# Notebook: a nanobody against a DUF2249 domain-containing protein

## The target and its site

The target is a DUF2249 domain-containing protein from Chloroflexota; the chain used here may be one domain of a longer protein. The binder is a nanobody, a single antibody domain that reaches its target mainly through three loops, CDR1, CDR2 and CDR3. All structures and outcomes below are computed, and none has been tested by measurement.

Target sequence: MQSVQEIDLRGVPMPGHLKRAISALNEVAEGSEIILTTDQDVVMKYVPSAAAQLRIRVHMSMPAENLWELTLKPTNKEY

Starting nanobody: EVQLVESGGGLVQPGGSLRLSCTTSTSISSFIFLGWYRQAPGKQRELVASILSSGTTDYADSMKGRFTISRDNARNTVFLEMNNLTTEDTAVYYCNAFRVSLLDGVRDYWGQGTQVTVSS

Predicted complex (target, then binder):
Amino acid sequence: MQSVQEIDLRGVPMPGHLKRAISALNEVAEGSEIILTTDQDVVMKYVPSAAAQLRIRVHMSMPAENLWELTLKPTNKEY
Amino acid sequence: EVQLVESGGGLVQPGGSLRLSCTTSTSISSFIFLGWYRQAPGKQRELVASILSSGTTDYADSMKGRFTISRDNARNTVFLEMNNLTTEDTAVYYCNAFRVSLLDGVRDYWGQGTQVTVSS
């Protein structure tokens, strides 16, 4: 069973901003889909690499200037 | 089995200086984040200084200009140099490291702490 969780990191200071973003990958590994919103480019520097290490799929979009949205899904075998 | 061991704490007079060290059992380059936190009795643990794997540093506002974080990758050690200490800096100082690995997932690691006491 999967759930979708939205996490908005705007206003969260460093280092907690980055730590929360990366720690969300543990919840994805447990089956959750997570959508992160961030206004700090450091998340874009670290999260995709961390996700790859954990076999987690990342889809990235930029809905506005200096605003990024990352959708994190486990790499699943589809039926 | 990641271990963080702090050292360098002790008793110092106001205006004095200390250098804290934190040695890791795993290559220091494997950590995304290394940092120093502190906790005084009855207070919440608070960030003092941090350094990312890129070398980017960050400091709590009250520590700017007095404290310096640095690292020595060859010795697996992160340092906190503390200058112009006051009694308000009295706390247990904790080393913190943050790592991603396939085996362990995302993990936060903490040392046991080293006591810093600033007293006349």
């Amino acid at each position: 069973m999967q759930s979708v969780q939205e996490i908005d990191l705007r206003g969260v200071p460093m280092p907690g901003h980055l730590k929360r973003a990366i720690s969300a990958l543990n919840e994805v590994a447990e089956g959750s889909e997570i959508i992160l919103t961030t206004d700090q480019d450091v998340v874009m520097k670290y999260v995709p690499s961390a996700a790859a290490q954990l076999r987690i799929r990342v889809h990235m979009s930029m809905p506005a200037e200096n605003l990024w949205e990352l959708t994190l899904k486990p790499t699943n075998k589809e039926y | 089995e990641v271990q963080l061991v702090e050292s360098g704490g002790g008793l110092v007079q106001p205006g004095g200086s200390l250098r804290l060290s934190c040695t890791t059992s795993t290559s220091i380059s494997s950590f995304i984040f290394l940092g120093w936190y502190r906790q005084a009795p009855g207070k919440q643990r608070e960030l003092v200084a941090s350094i990312l794997s890129s070398g980017t540093t960050d400091y709590a506002d009250s520590m700017k200009g007095r404290f310096t974080i640095s690292r020595d990758n060859a010795r697996n050690t992160v340092f906190l140099e503390m200058n112009n200490l006051t009694t308000e800096d009295t706390a247990v100082y904790y080393c913190n490291a943050f790592r991603v690995s396939l085996l362990d997932g995302v993990r936060d690691y903490w040392g046991q702490g080293t006591q810093v006491t600033v007293s006349s």

Residues are counted sequentially along each chain, so nanobody numbers may differ from standard antibody schemes.

The site is mostly helical. Target residues P15, L18, K19, I22, S23, L25 and N26 form one stretch, V42, Y46, A50, Q53 and L54 another, and M14 sits in a loop at the edge. Much of this surface is greasy, with a positive charge at K19 and an aromatic ring at Y46.

In the starting model, CDR1 residues I32 and F33 lie against this surface, as does L52 in CDR2. CDR3 supplies F98, V100, L102 and V106. K19 is held by a salt bridge from binder D108 and hydrogen bonds from binder Y37 and N96. Each round below makes one substitution in the reference, meaning the best-ranked design so far.

## First looks at CDR3, CDR1 and CDR2

The first round is V100W. Binder V100, in CDR3, packs against target A50, Q53 and L54. The substitution ranks worse, so the starting design remains the reference. W100 keeps all three contacts and adds I22, but elsewhere I32 loses I22, F33 loses K19, and the Y37 hydrogen bond to K19 disappears. The large indole probably fits only at the expense of its neighbors.

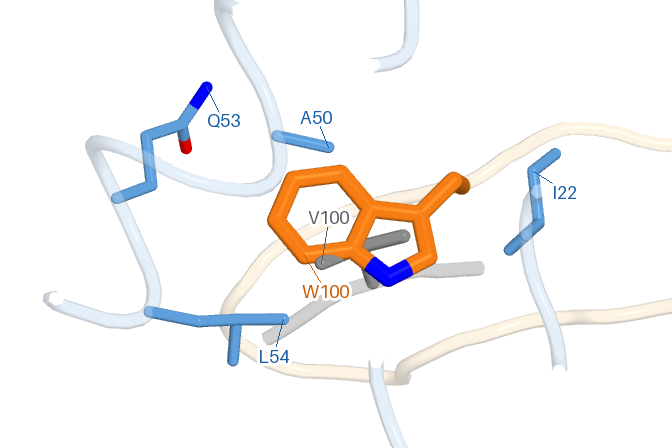
Close-up of V100W, with the old side chain in gray, the new one in orange and target residues I22, A50, Q53 and L54 in blue. The close-ups each come from a single predicted structure, whose polar contacts are dashed; the text follows the consensus of the predictions, so the two can differ.

The next round is F33R, in CDR1. F33 rests on target P15 and K19. The change is expected to hurt badly, and the reference stands. With R33 the model no longer settles on a dependable pose, so there are no new contacts to read. A plausible reason is charge: arginine brings a second positive group close to K19.

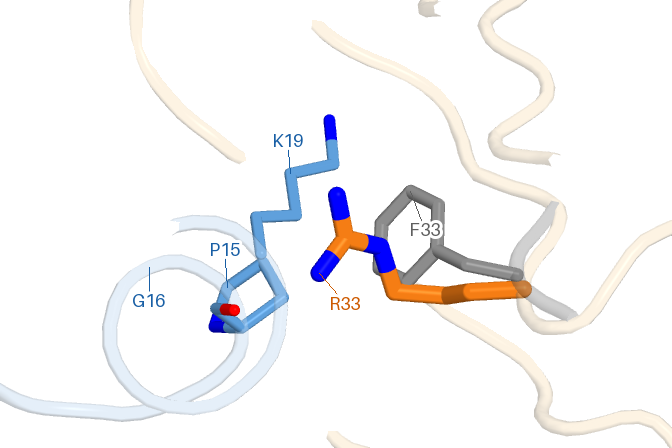
Close-up of F33R, the variant laid onto the earlier design's pose, with target residues P15, G16 and K19.

In CDR2, L52 packs on target L18 and Y46, and this round shortens it with L52V. The modelled interaction gets weaker, and L52 is kept. V52 makes only marginal contact with the same two residues, although nearby S50 picks up packing on P15. The smaller side chain likely fills less of the greasy space.

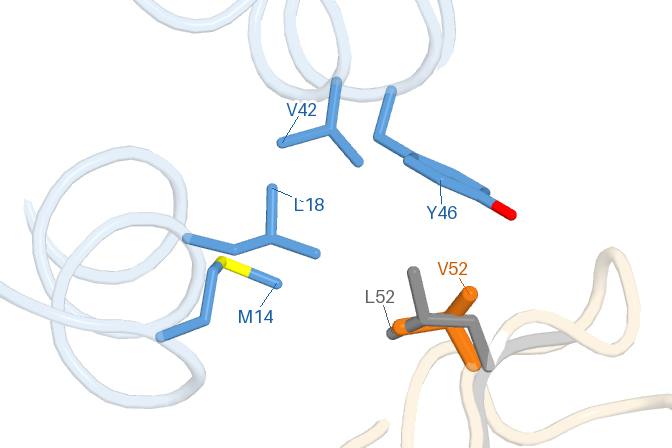
Close-up of L52V, with target residues M14, L18, V42 and Y46.

I32W returns to CDR1, where I32 packs between target I22 and Y46. The variant ranks far worse than the reference, which carries on unchanged. Here too the prediction fails to converge on a trustworthy arrangement. Tryptophan is much bulkier than isoleucine, and the space here may not admit it.

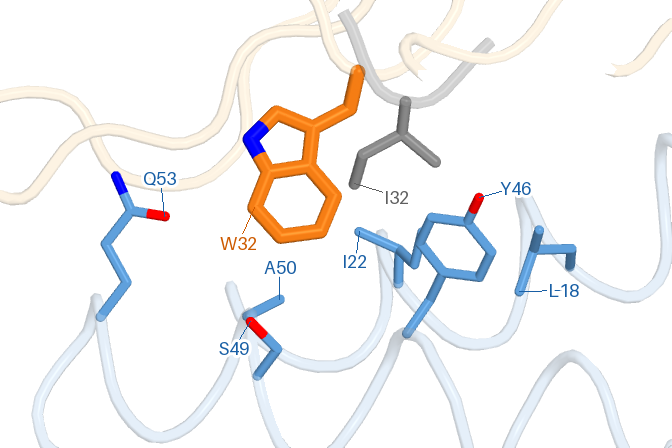
Close-up of I32W, with target residues L18, I22, Y46, S49, A50 and Q53.

## Around L54, Y46 and M14

V100L revisits the CDR3 position over target A50, Q53 and L54, this time with a modest increase in size. It underperforms in silico, and V100 stays. L100 still packs on all three residues; F98 gains S23 while V106 loses it. These contacts nearly balance, so they do not explain the drop, though even one extra carbon may be more than the spot prefers.

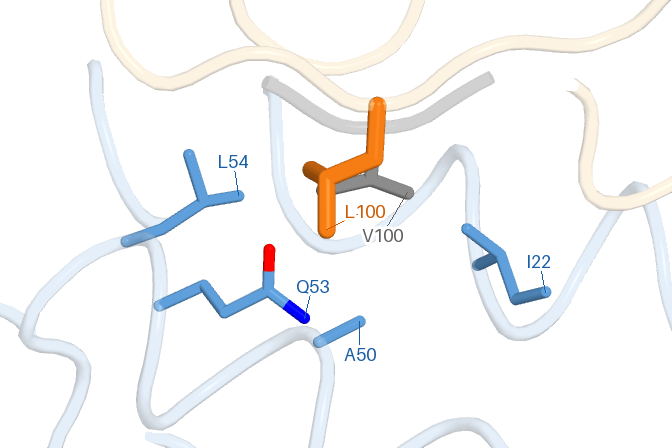
Close-up of V100L, with target residues I22, A50, Q53 and L54.

Also in CDR3, G105 lies at the fringe of the interface, with only glancing contact to target N26 and L54. The substitution is G105N. The predicted effect is negligible, and the reference keeps its glycine. N105 has the same slight contacts, so the added polar side chain appears to find no useful partner.

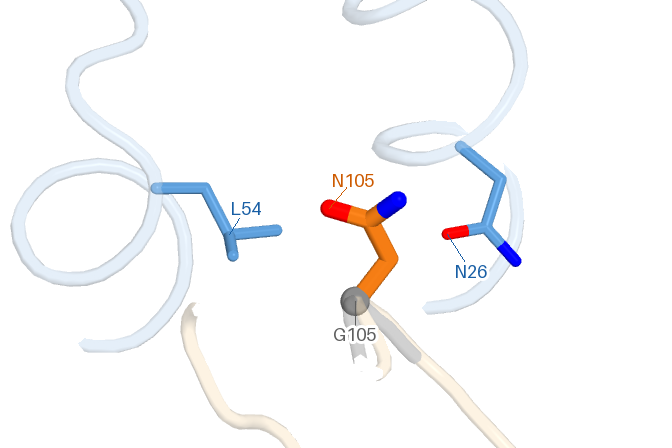
Close-up of G105N, with target residues N26 and L54.

S54I tests a greasy side chain in CDR2. S54 reaches target Y46 through a hydrogen bond from its own backbone. The variant ranks level with the reference and is not carried forward. I54 keeps that backbone bond and adds packing on Y46. S53 also gains a backbone hydrogen bond to Y46, while V100 trades its packing on Q53 for a backbone hydrogen bond. The additional contacts bring no predicted benefit.

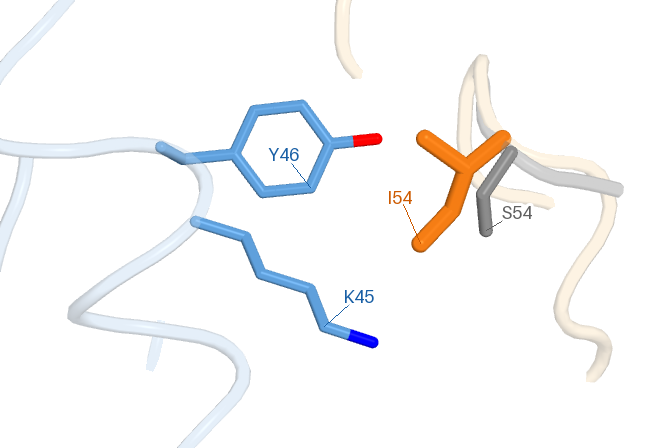
Close-up of S54I, with target residues K45 and Y46.

L52Q puts a polar side chain where L52 packs on target L18 and Y46. The substitution is expected to hurt severely, and leucine is retained. Q52 still packs on Y46 but loses L18. S50 gains P15 and L102 gains Q53, while V106 lets go of S23. The likely cost is a polar group placed in a mostly greasy patch.

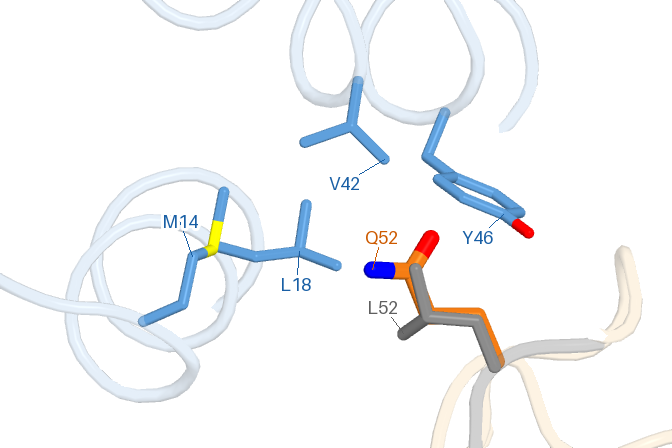
Close-up of L52Q, with target residues M14, L18, V42 and Y46.

D58G strips away a side chain at the edge of CDR2, where D58 just grazes target M14. It performs about as well as the reference, which is left as it is. G58 has no lasting contact with the target. Since the aspartate contributed little contact in this model, its removal would be expected to matter little.

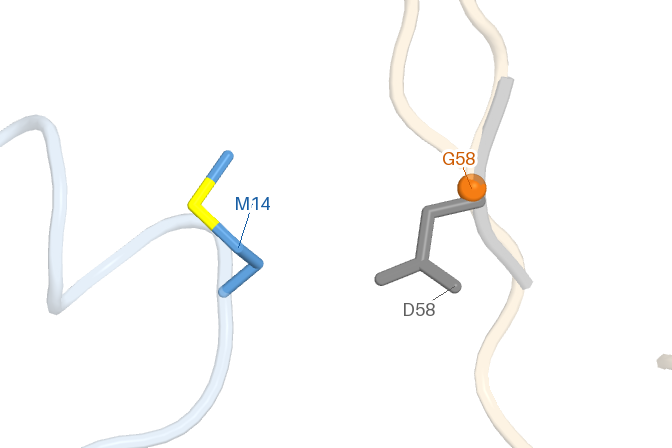
Close-up of D58G, with target residue M14.

V100I places a branched side chain, one carbon larger than valine, over target A50, Q53 and L54. It ranks worse, and V100 remains in the reference. I100 keeps the original contacts and adds I22, and S50 gains P15, but V106 loses S23. Tryptophan, leucine and isoleucine all rank below valine here. All three are larger, which suggests a limit on size rather than a shortage of contacts.

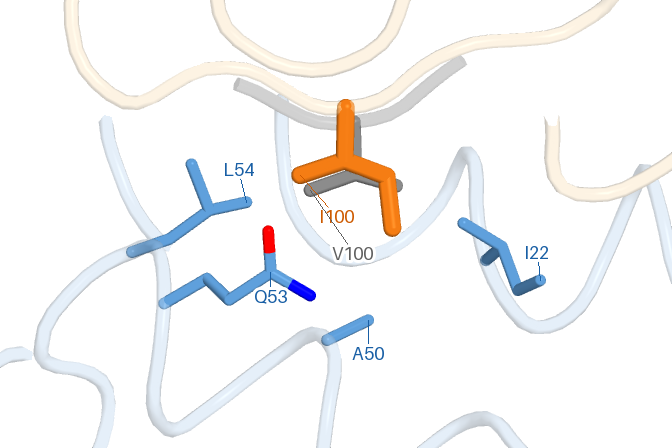
Close-up of V100I, with target residues I22, A50, Q53 and L54.

## The CDR2 turn at Y46

S53D introduces a negative charge in CDR2. S53 starts with a hydrogen bond to target Y46. The substitution ranks far better and becomes the new reference. D53 keeps the hydrogen bond and also packs on Y46. Around it, F33 gains M14 and L18 and S50 gains P15, while the S54 backbone bond to Y46 and the L102 packing on L54 are lost. The firmer hold on Y46 may contribute, but the contacts alone do not establish why the gain is so large.

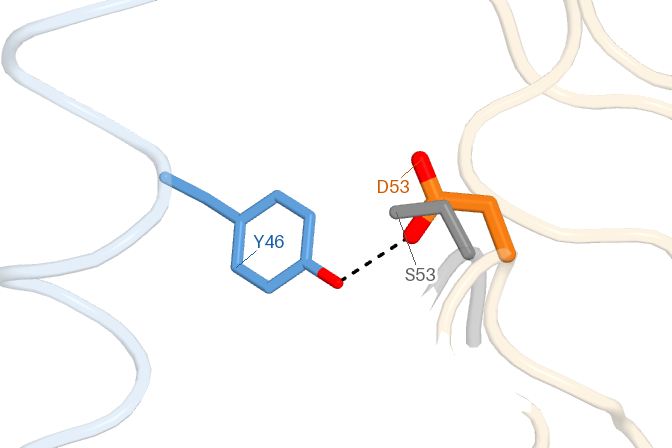
Close-up of S53D, with target residue Y46.

## CDR3 over K19 and I22

With D53 in place, attention moves to F98, which packs on target K19 and I22. F98N exchanges its ring for a small polar group. The modelled interaction becomes much weaker, and phenylalanine stays. N98 has only a slight touch on I22 and loses K19. L52 gains L18, but F33 loses M14 and V106 loses S23. Asparagine probably cannot replace the broad greasy surface of the ring.

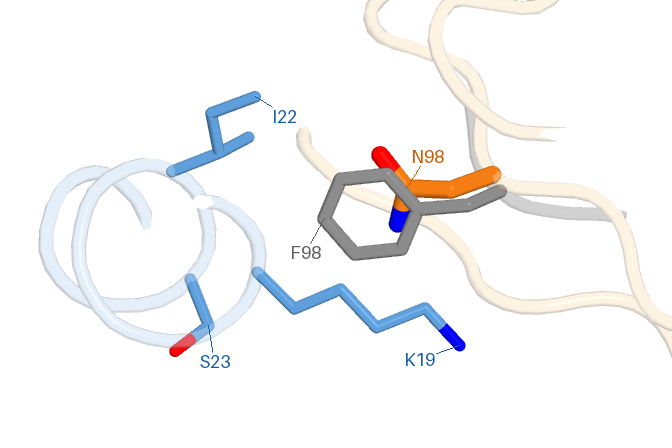
Close-up of F98N, with target residues K19, I22 and S23.

F98I asks whether a greasy side chain without a ring can do the same job against target K19 and I22. It ranks far worse, leaving the reference intact. I98 still packs on K19 but loses I22. F33 drops M14 and L18 and V106 drops S23, despite new contacts from L52 to L18, S54 to Y46 and L102 to L54. Greasiness alone seems insufficient; the flat aromatic ring likely matters.

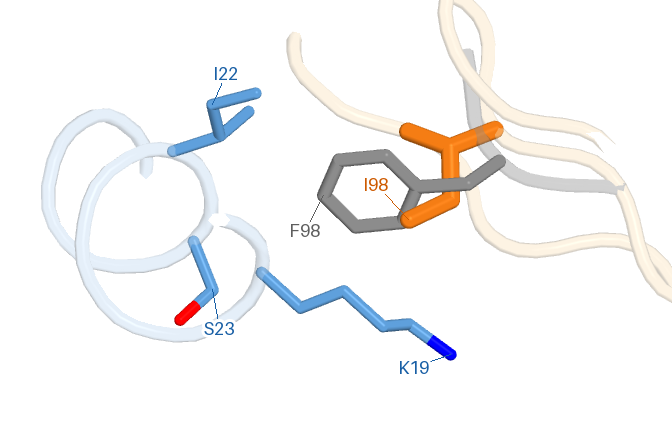
Close-up of F98I, with target residues K19, I22 and S23.

S101N enlarges a small CDR3 residue that lightly brushes target Q53 and L54. The predicted loss is large, and S101 is retained. N101 has the same faint contacts. L52 gains L18 and L102 gains R55, while F33 gives up M14. Nothing in this list accounts for so steep a fall, so the cause stays open.

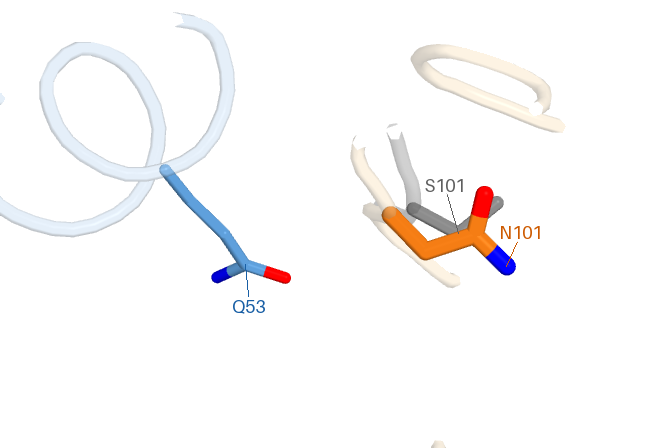
Close-up of S101N, with target residue Q53.

## CDR2 and CDR1 beside M14 and K19

L52I keeps the greasy character and size of L52 but moves the branch point. In the current reference, L52 packs on target Y46. The variant underperforms in silico, and leucine is kept. I52 packs on Y46 just as before, so the contacts do not show the reason; side-chain shape may be what differs.

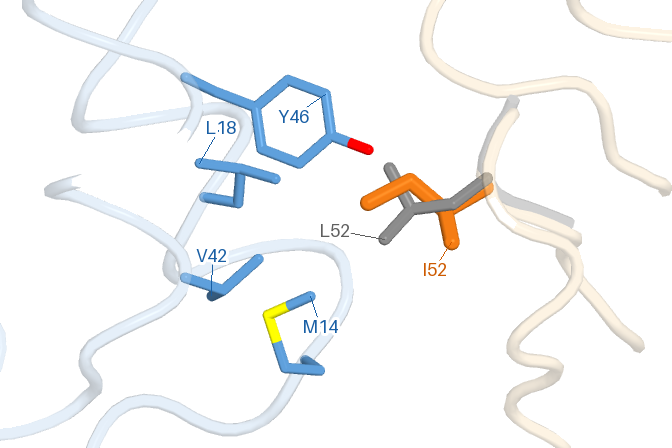
Close-up of L52I, with target residues M14, L18, V42 and Y46.

F33I replaces the CDR1 ring, which now packs on target M14, P15, L18 and K19. It outperforms the reference and takes its place, so D53 and I33 are carried together. I33 keeps P15, L18 and K19 but gives up M14, which L52 now covers. A smaller greasy side chain appears to suit this spot, perhaps by leaving room for L52.

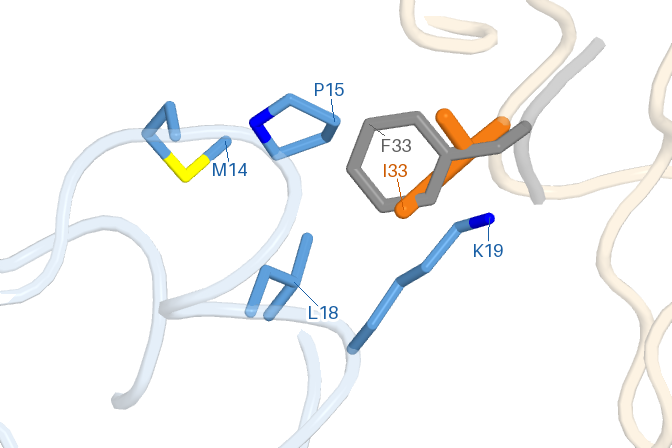
Close-up of F33I, with target residues M14, P15, L18 and K19.

S54D adds a negative charge next to D53. S54 makes only faint contact with target Y46 in this reference. The result is a near tie, and serine stays. D54 packs on K45 and forms a salt bridge with it. Opposite charges explain the new contact, but it yields no clear predicted advantage, possibly because the pairing sits at the edge of the interface.

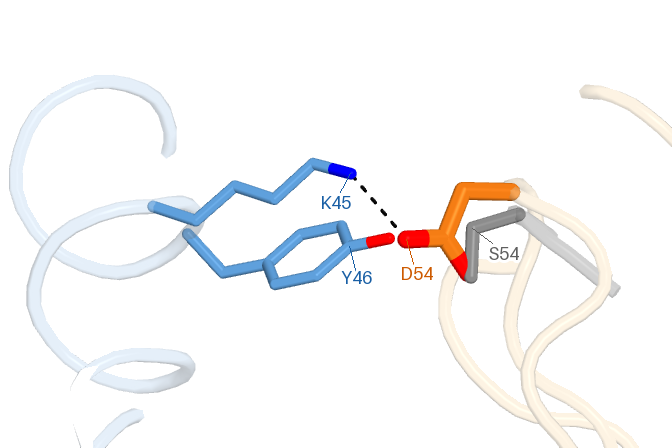
Close-up of S54D, with target residues K45 and Y46.

## The assembled interface

The best-ranked design is the starting nanobody with S53D and F33I. It ranks far better than the start, and its modelled interface is confident.

Best-ranked nanobody: EVQLVESGGGLVQPGGSLRLSCTTSTSISSFIILGWYRQAPGKQRELVASILDSGTTDYADSMKGRFTISRDNARNTVFLEMNNLTTEDTAVYYCNAFRVSLLDGVRDYWGQGTQVTVSS

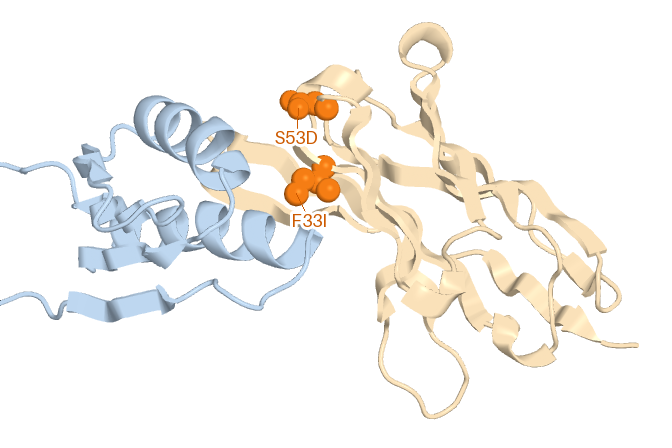
The whole complex, with the target in pale blue, the binder in pale orange and the side chains that differ from the start as orange spheres.

## What this target wants from a binder

The predictions favor a greasy surface with a few well-placed polar contacts. At position 98, keep phenylalanine over target K19 and I22; both a polar and a non-aromatic greasy replacement rank far worse. At 100, valine is the best of the four residues compared over A50 and L54, and larger side chains are disfavored even when they add contacts. At 52, leucine is preferred: valine and isoleucine rank worse, and glutamine far worse.

In CDR1, position 33 favors a medium-sized greasy residue. Isoleucine improves on phenylalanine once D53 is present, whereas arginine, tested before that change, is strongly disfavored near K19. Position 32 should stay clear of tryptophan.

Aspartate at 53, bonded to and packed on Y46, gives the largest predicted gain. Negative charge is not a general remedy, though: at neighboring 54 it reaches K45 with little effect. The contacts to K19 from D108, Y37 and N96 persist in the best design and look worth preserving, although none was varied.

Edge positions 54, 58 and 105 tolerate the substitutions tried, but light contact does not guarantee freedom, as S101N shows. A longer contact list is also a poor guide by itself. What the predictions reward here is side chains that fit their spot without displacing their neighbors.